The target was an S-layer protein C-terminal domain-containing protein from Bacteria candidate phyla, possibly a single domain of it: MSRYFDLHTTVLIVVGHGILPEEEDRPIAYDLKREVNRRGGTSEGHTAVVVTDVWLLNNELGEFFPAIAIGGPGVNALTAQMYEELDIAYSRDQRVFVQVGTDSKRAALWGMDQTTTREAVDVFVKDGLLERFLELVWRRA

The starting binder was a nanobody (VHH), numbered sequentially rather than by an antibody scheme: QVQLVESGGALVQPGGSLRLSCAASGFSVLFYDMRWYRQAPGKEREWVAGMKSLGGSTSYEDSVKGRFTISRDDARNTVYLQMNSLKPEDTAVYYCNVEMSEDYWGQGTQVTVSS

This is the structural model for those sequences.
């Protein structure tokens, strides 16, 4: 691709590759993209881009981008790589998981289905965890 | 589900010390702003101390500054309030609080400072 992404201003929102995550998780990712963009400065180039886990994991610079994975380890390969190491900031009844890295600029937001995955994203936004994440990403400079 | 359980309240003499504990479940105390409040008989619940998420700043109500210290143990998912140089006016039920989309409270623990 000829488009250049800036590690300090671009947040990747990562969905699983396949029919189910395309139908269930990608719409949630675009809602989160809107929430990220609302909080960014347009003159600073603060933005979010929705990509697939396959695209990210096959990109040589992928591990350096700030990334928020949407979808559980069974449907999202980025989540599968990191969910055992990420701190659980919030969980409900082993069905909703909001996981956020303290230093890794990584998060995983997921549940057992679309409704619980939506709940994980809603918690991330409403509890101010998104703001904390973006402070880490955008204040690094 | 979000749950907060306070403990450590006791009867102590003026000048004494206590450490209150707030055990949390359903979320990590590292990632949320945690607060202590207290409520004396016949009075409104008042803020005592706070600790911002991710190792952020601590803050205190003026009458407890220098005497009370809020801290946390991330491994035990527990927040503490160390109370030193206790005075009769510190007598109250002490509550742990976390603010998410709505506030969650523990059941409270009674602290009584009396000779």

The site comprised target strand residues A89–R92, V100 and G101, adjoining loops, and a helical surface including K126, D127, L129, R132 and L136. All structures and binding outcomes described here were predicted, and none was measured.

In the starting complex, binder CDR1 ran alongside a target strand, with G26 and S28 making backbone-to-backbone hydrogen bonds to target S91 and A89. Between them, F27 lay against target Y90, while F31 rested on target D87, A89, V100 and T102. Binder Y32 and S101 hydrogen-bonded to target D127, which M100 also touched, and binder D33 and S53 engaged target R132. Each trial mutated the best design so far, termed the parent.

In trial 1, the G26E/E99K/E102D variant was predicted to bind about as well as the parent, which was retained. Binder E26 kept the backbone bond to target S91, added side-chain contact with it and hydrogen-bonded to the backbone of target D93. It also brought a negative charge near that aspartate, possibly offsetting the gain. CDR3 positions 99 and 102 made no persistent target contact before or after.

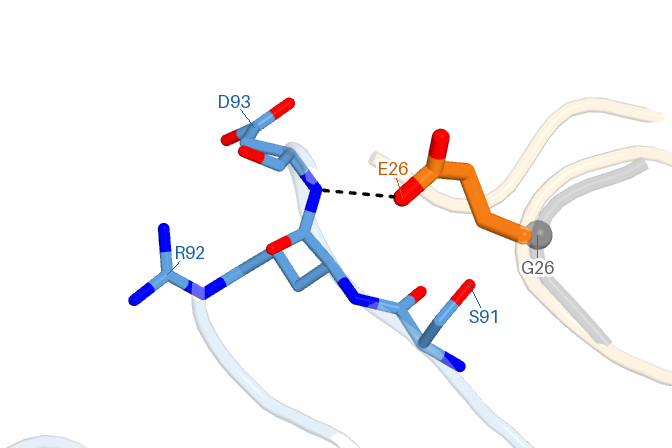
G26E beside target S91, R92 and D93, with the old side chain in gray, the new one in orange and target residues in blue. Here and below, any dashes link polar atoms that lie close in one sampled model; a bond that most other predictions lack is treated as absent in the text.

In trial 2, the F27Y/F31Y variant looked like a worse binder than the parent in the model and was dropped. Binder Y27 still lay against target Y90. Y31 gained a hydrogen bond to target D87 but lost the contact with T102. Either added hydroxyl may have been costly to shield from water, although the mutations were not separated.

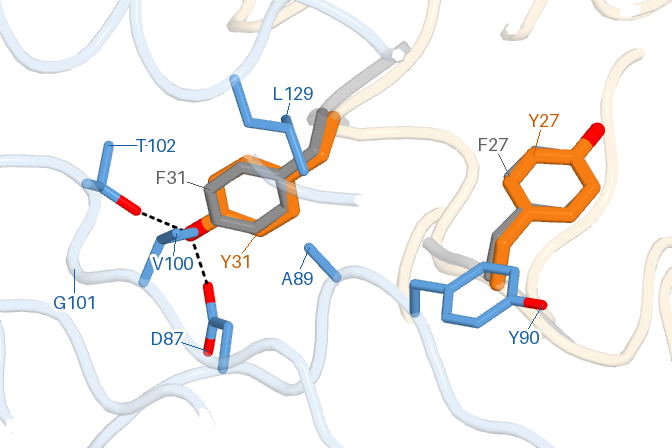
F31Y and F27Y with target D87, A89, Y90, V100 and T102.

In trial 3, F27L/S28R was predicted to make the nanobody a far looser partner. No reliable placement was found, so the new contacts were unknown. Leucine removed the aromatic ring that had met target Y90, and arginine put a long, charged side chain where serine had fitted against target A89. Either could have disturbed the strand pairing.

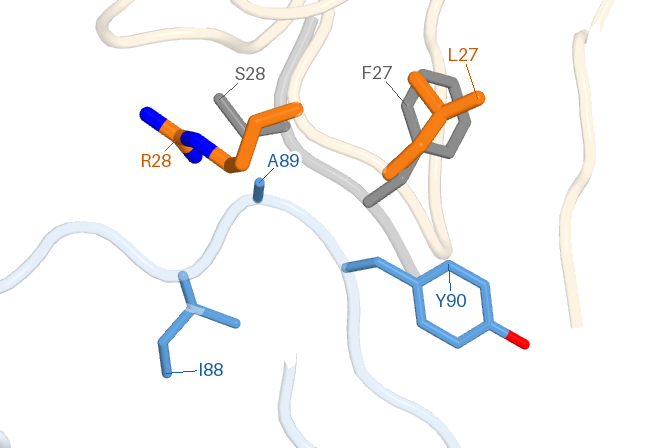
S28R and F27L with target I88, A89 and Y90.

In trial 4, the binder given S28N/F31V/S101K was expected to bind far worse, and its position on the target was uncertain. Valine was probably too short to cover the target surface that F31 had occupied. The other mutations altered residues whose backbones had bonded to target A89 and D127, so the loss had no single identifiable cause.

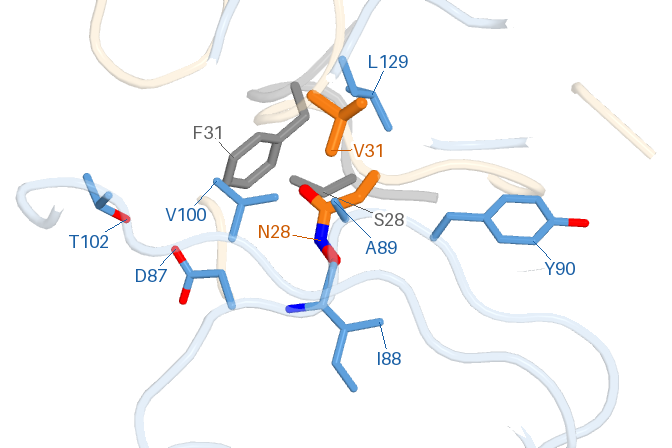
F31V and S28N with target D87, A89, V100 and T102.

In trial 5, predicted engagement by the G26I/F27V/L54F variant waned sharply, leaving no dependable model of the complex. Two β-branched residues entered the segment paired with target S91, and valine offered target Y90 less surface than phenylalanine had. In CDR2, F54 enlarged a residue that had only grazed target T102 and R132.

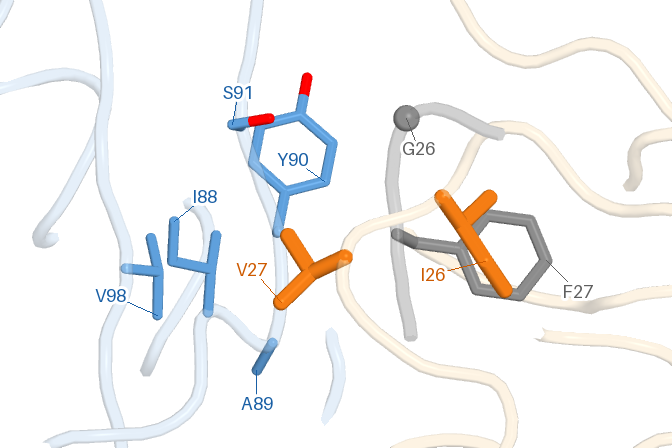
F27V and G26I near target A89, Y90 and S91, with the variant superimposed on the parent's pose.

In trial 6, G26E/F31Y/S53A compared favorably with the parent in predicted binding and replaced it. Binder Y31 hydrogen-bonded to target D87 and the T102 backbone, reached G101 and L129, and bonded to R132 through its own backbone. E26 again reached the target D93 backbone, whereas A53 gave up serine's hydrogen bond to target R132. The richer contacts of Y31 offered one explanation, but F31Y had fared worse in trial 2 and G26E had been part of a neutral variant, so the gain belonged to the combination.

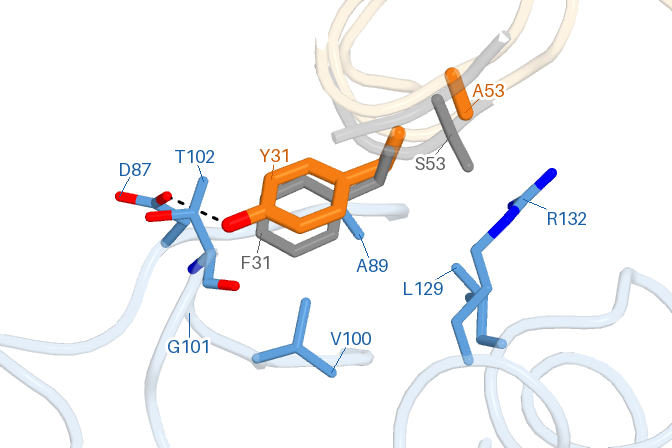
F31Y and S53A with target D87, V100, T102, L129 and R132.

In trial 7, the S28M/Y31R variant was predicted to bind far worse than the new parent and could not be placed with confidence. Arginine exchanged an aromatic ring for a positive charge beside the nonpolar target A89, V100 and L129, with target R132 nearby. Methionine may also have crowded the backbone bond to target A89.

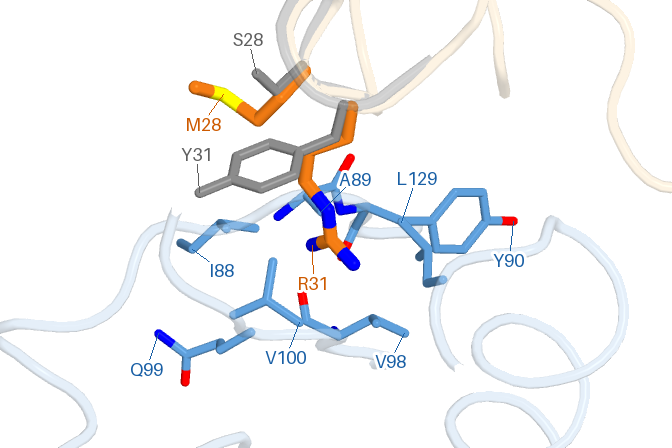
Y31R and S28M near target A89, V100 and L129, with the variant overlaid on the parent's pose.

In trial 8, the modelled G55D/S101Y variant looked like a better binder and became the parent. In CDR3, Y101 preserved the backbone hydrogen bond to target D127 and added contact with target K126, whose long aliphatic stem suited an aromatic ring. CDR2 position 55 stayed out of regular contact. S101Y was therefore the likelier contributor, although it was not tested alone.

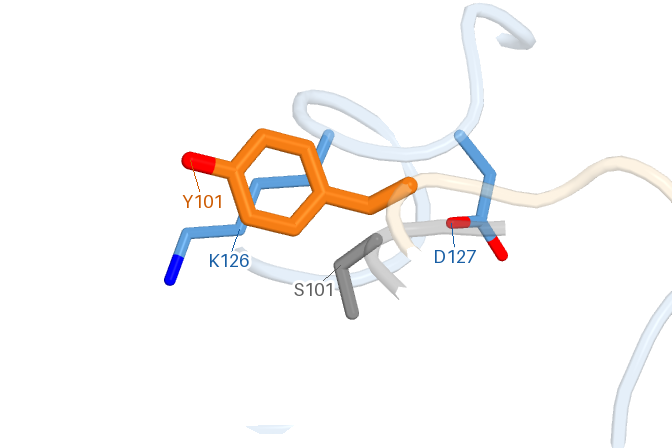
S101Y with target K126 and D127.

In trial 9, F27W/Y32M/A53W was predicted to yield a much looser partner, with no well-defined binding mode. Methionine could not reproduce the hydrogen bond from the binder Y32 hydroxyl to target D127. The two tryptophans added considerable bulk near target Y90 and R132, which the site may not have accommodated.

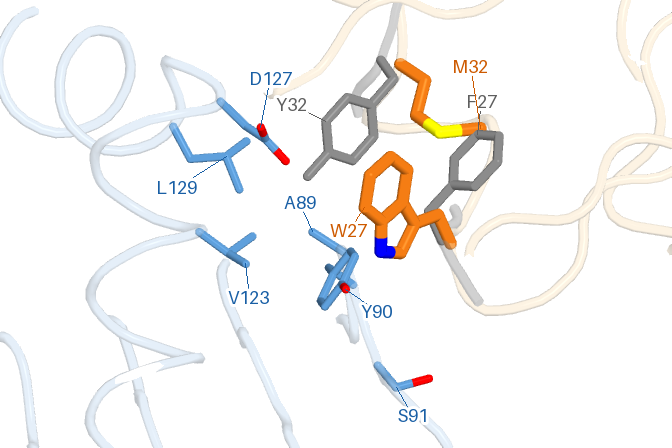
F27W and Y32M near target Y90, D127 and L129, with the variant placed on the parent's pose.

In trial 10, the binder carrying Y31F/Y32W was expected to bind far worse, although it still docked. F31 remained on the same target patch but lacked the hydrogen bonds to D87 and the T102 backbone. W32 touched target V123, D127 and L129, and bonded to the A89 backbone instead of D127. Binder S28 also stopped packing against target A89, suggesting that the larger ring had shifted CDR1.

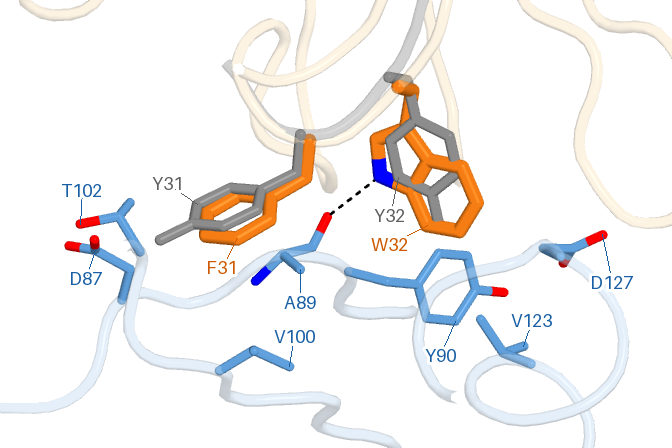
Y31F and Y32W with target D87, A89, V100, V123 and D127.

In trial 11, computed engagement by the E26F/F27L/Y31R variant fell steeply, and no trustworthy complex emerged. F26 lacked the carboxylate that had reached the target D93 backbone. The other mutations removed both rings that had rested on target Y90 and V100. Each had already appeared in a much poorer variant, though never alone.

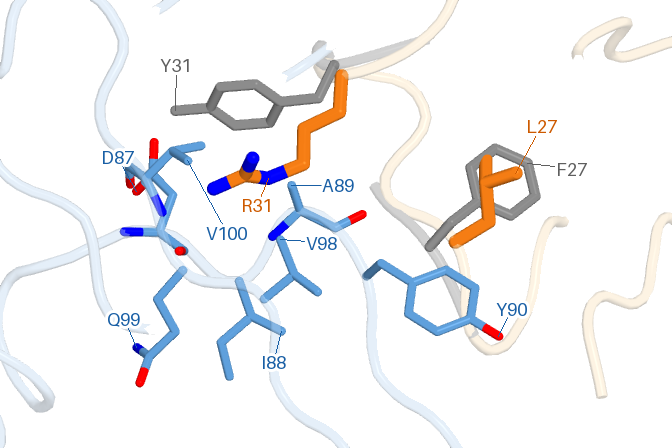
Y31R and F27L near target A89, Y90 and V100, with the variant superimposed on the parent's pose.

In trial 12, S28G/L54I fell far short of the parent in predicted binding, and its placement was unresolved. Glycine could in principle keep the backbone bond to target A89, but it lacked a side chain and probably made CDR1 more flexible. Isoleucine moved the branch point of a side chain that had leaned on target R132.

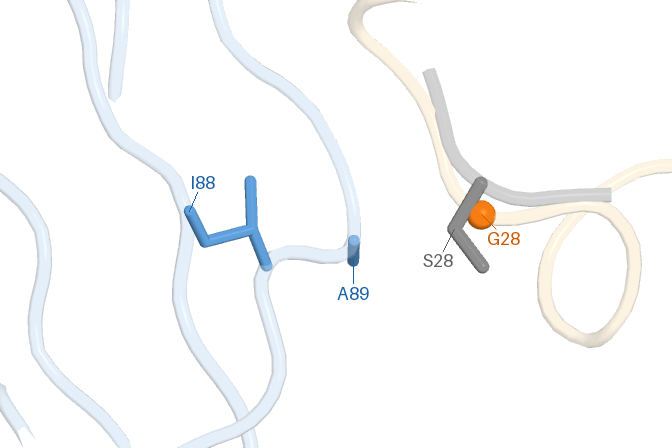
S28G with target I88 and A89.

In trial 13, the Y31F/Y101L variant was predicted to bind far worse than the parent. F31 again lost the hydroxyl's hydrogen bonds, and this time also the backbone bond to target R132. L101 still touched target K126 but no longer bonded to D127. Binder D33 regained its salt bridge with target R132, which apparently did not compensate.

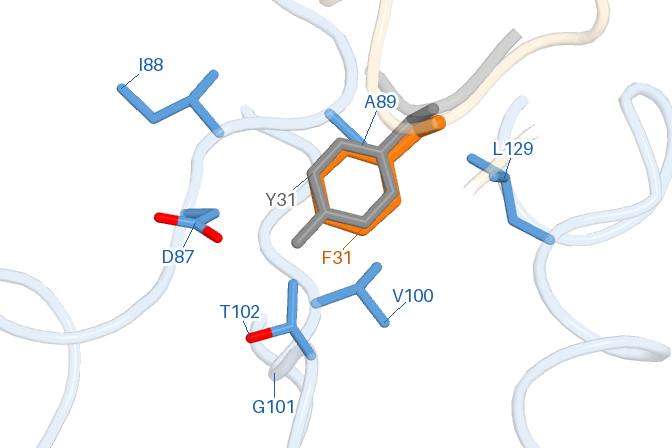
Y31F with target D87, A89, V100, T102 and L129.

In trial 14, the F27P/S28D/L30R variant looked like a far worse binder in the prediction, which settled on no reliable arrangement. Proline removed the ring facing target Y90 and constrained the backbone within the paired segment. D28 introduced negative charge near target D87, and R30 replaced a leucine that had rested on target T102.

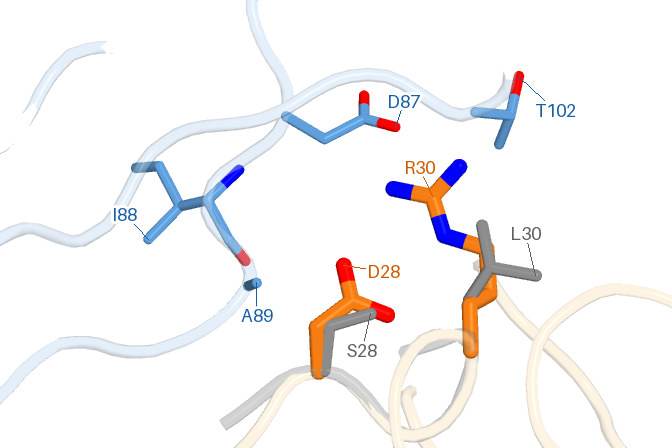
S28D and L30R near target D87, A89 and T102, with the variant overlaid on the parent's pose.

In trial 15, Y31W/E99K/E102D was predicted to make the nanobody a tighter partner and was adopted. Binder W31 gave up tyrosine's side-chain hydrogen bonds but spanned target A89, V100, T102, L129, R132 and L136, keeping the backbone bond to R132. Binder Y32 gained contact with target L129, while D33 formed a salt bridge with target R132 and A53 packed against it. K99 and D102 made no lasting contact and had been part of the neutral trial 1. The indole's broader nonpolar coverage was thus the most plausible explanation, although it was not isolated.

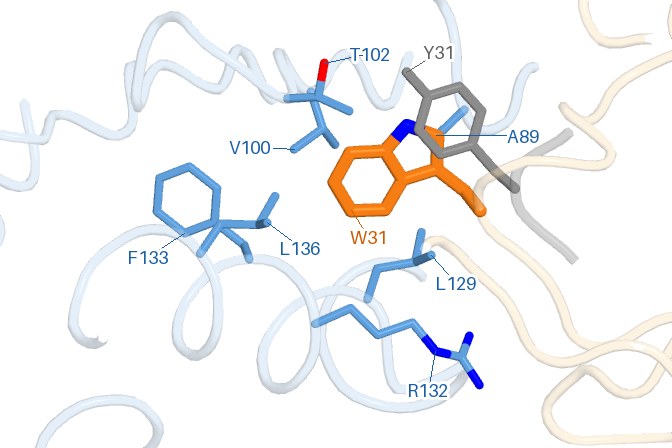
Y31W with target A89, V100, T102, L129, R132 and L136.

This variant was the best overall, carrying G26E/F31W/S53A/G55D/E99K/S101Y/E102D relative to the start. It had a confidently modelled interface and far better predicted binding than the starting nanobody.

Its sequence was: QVQLVESGGALVQPGGSLRLSCAASEFSVLWYDMRWYRQAPGKEREWVAGMKALDGSTSYEDSVKGRFTISRDDARNTVYLQMNSLKPEDTAVYYCNVKMYDDYWGQGTQVTVSS

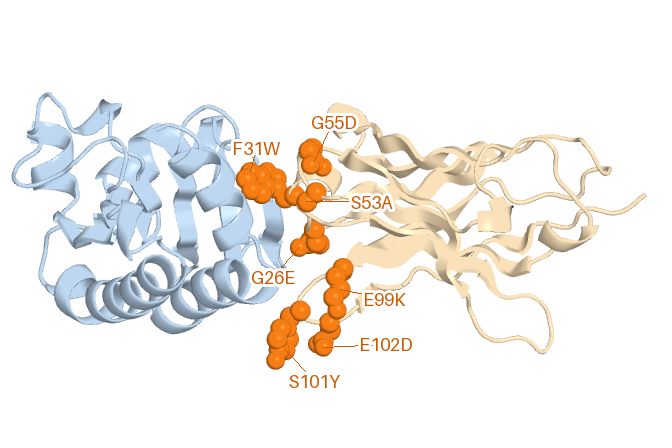
The final complex, with the target in pale blue, the binder in pale orange and side chains differing from the start as orange spheres.

Overall, the predictions favored a CDR1 that paired with target S91 and A89 through binder positions 26 and 28, with glutamate tolerated at 26, phenylalanine at 27 against target Y90, and serine at 28. Position 31 favored a large aromatic side chain, with tryptophan in the best design reaching from the target strands to L129 and L136. On the helical side, they favored binder Y32 bonded to target D127, Y101 against target K126, and D33, A53 and L54 around target R132.

Every variant that altered binder F27, S28, Y32 or L54 was predicted to bind worse, as was every variant with valine or arginine at 31, or with phenylalanine restored there. Because these mutations always came in combinations, the predictions argued for avoiding them without showing that each was harmful alone.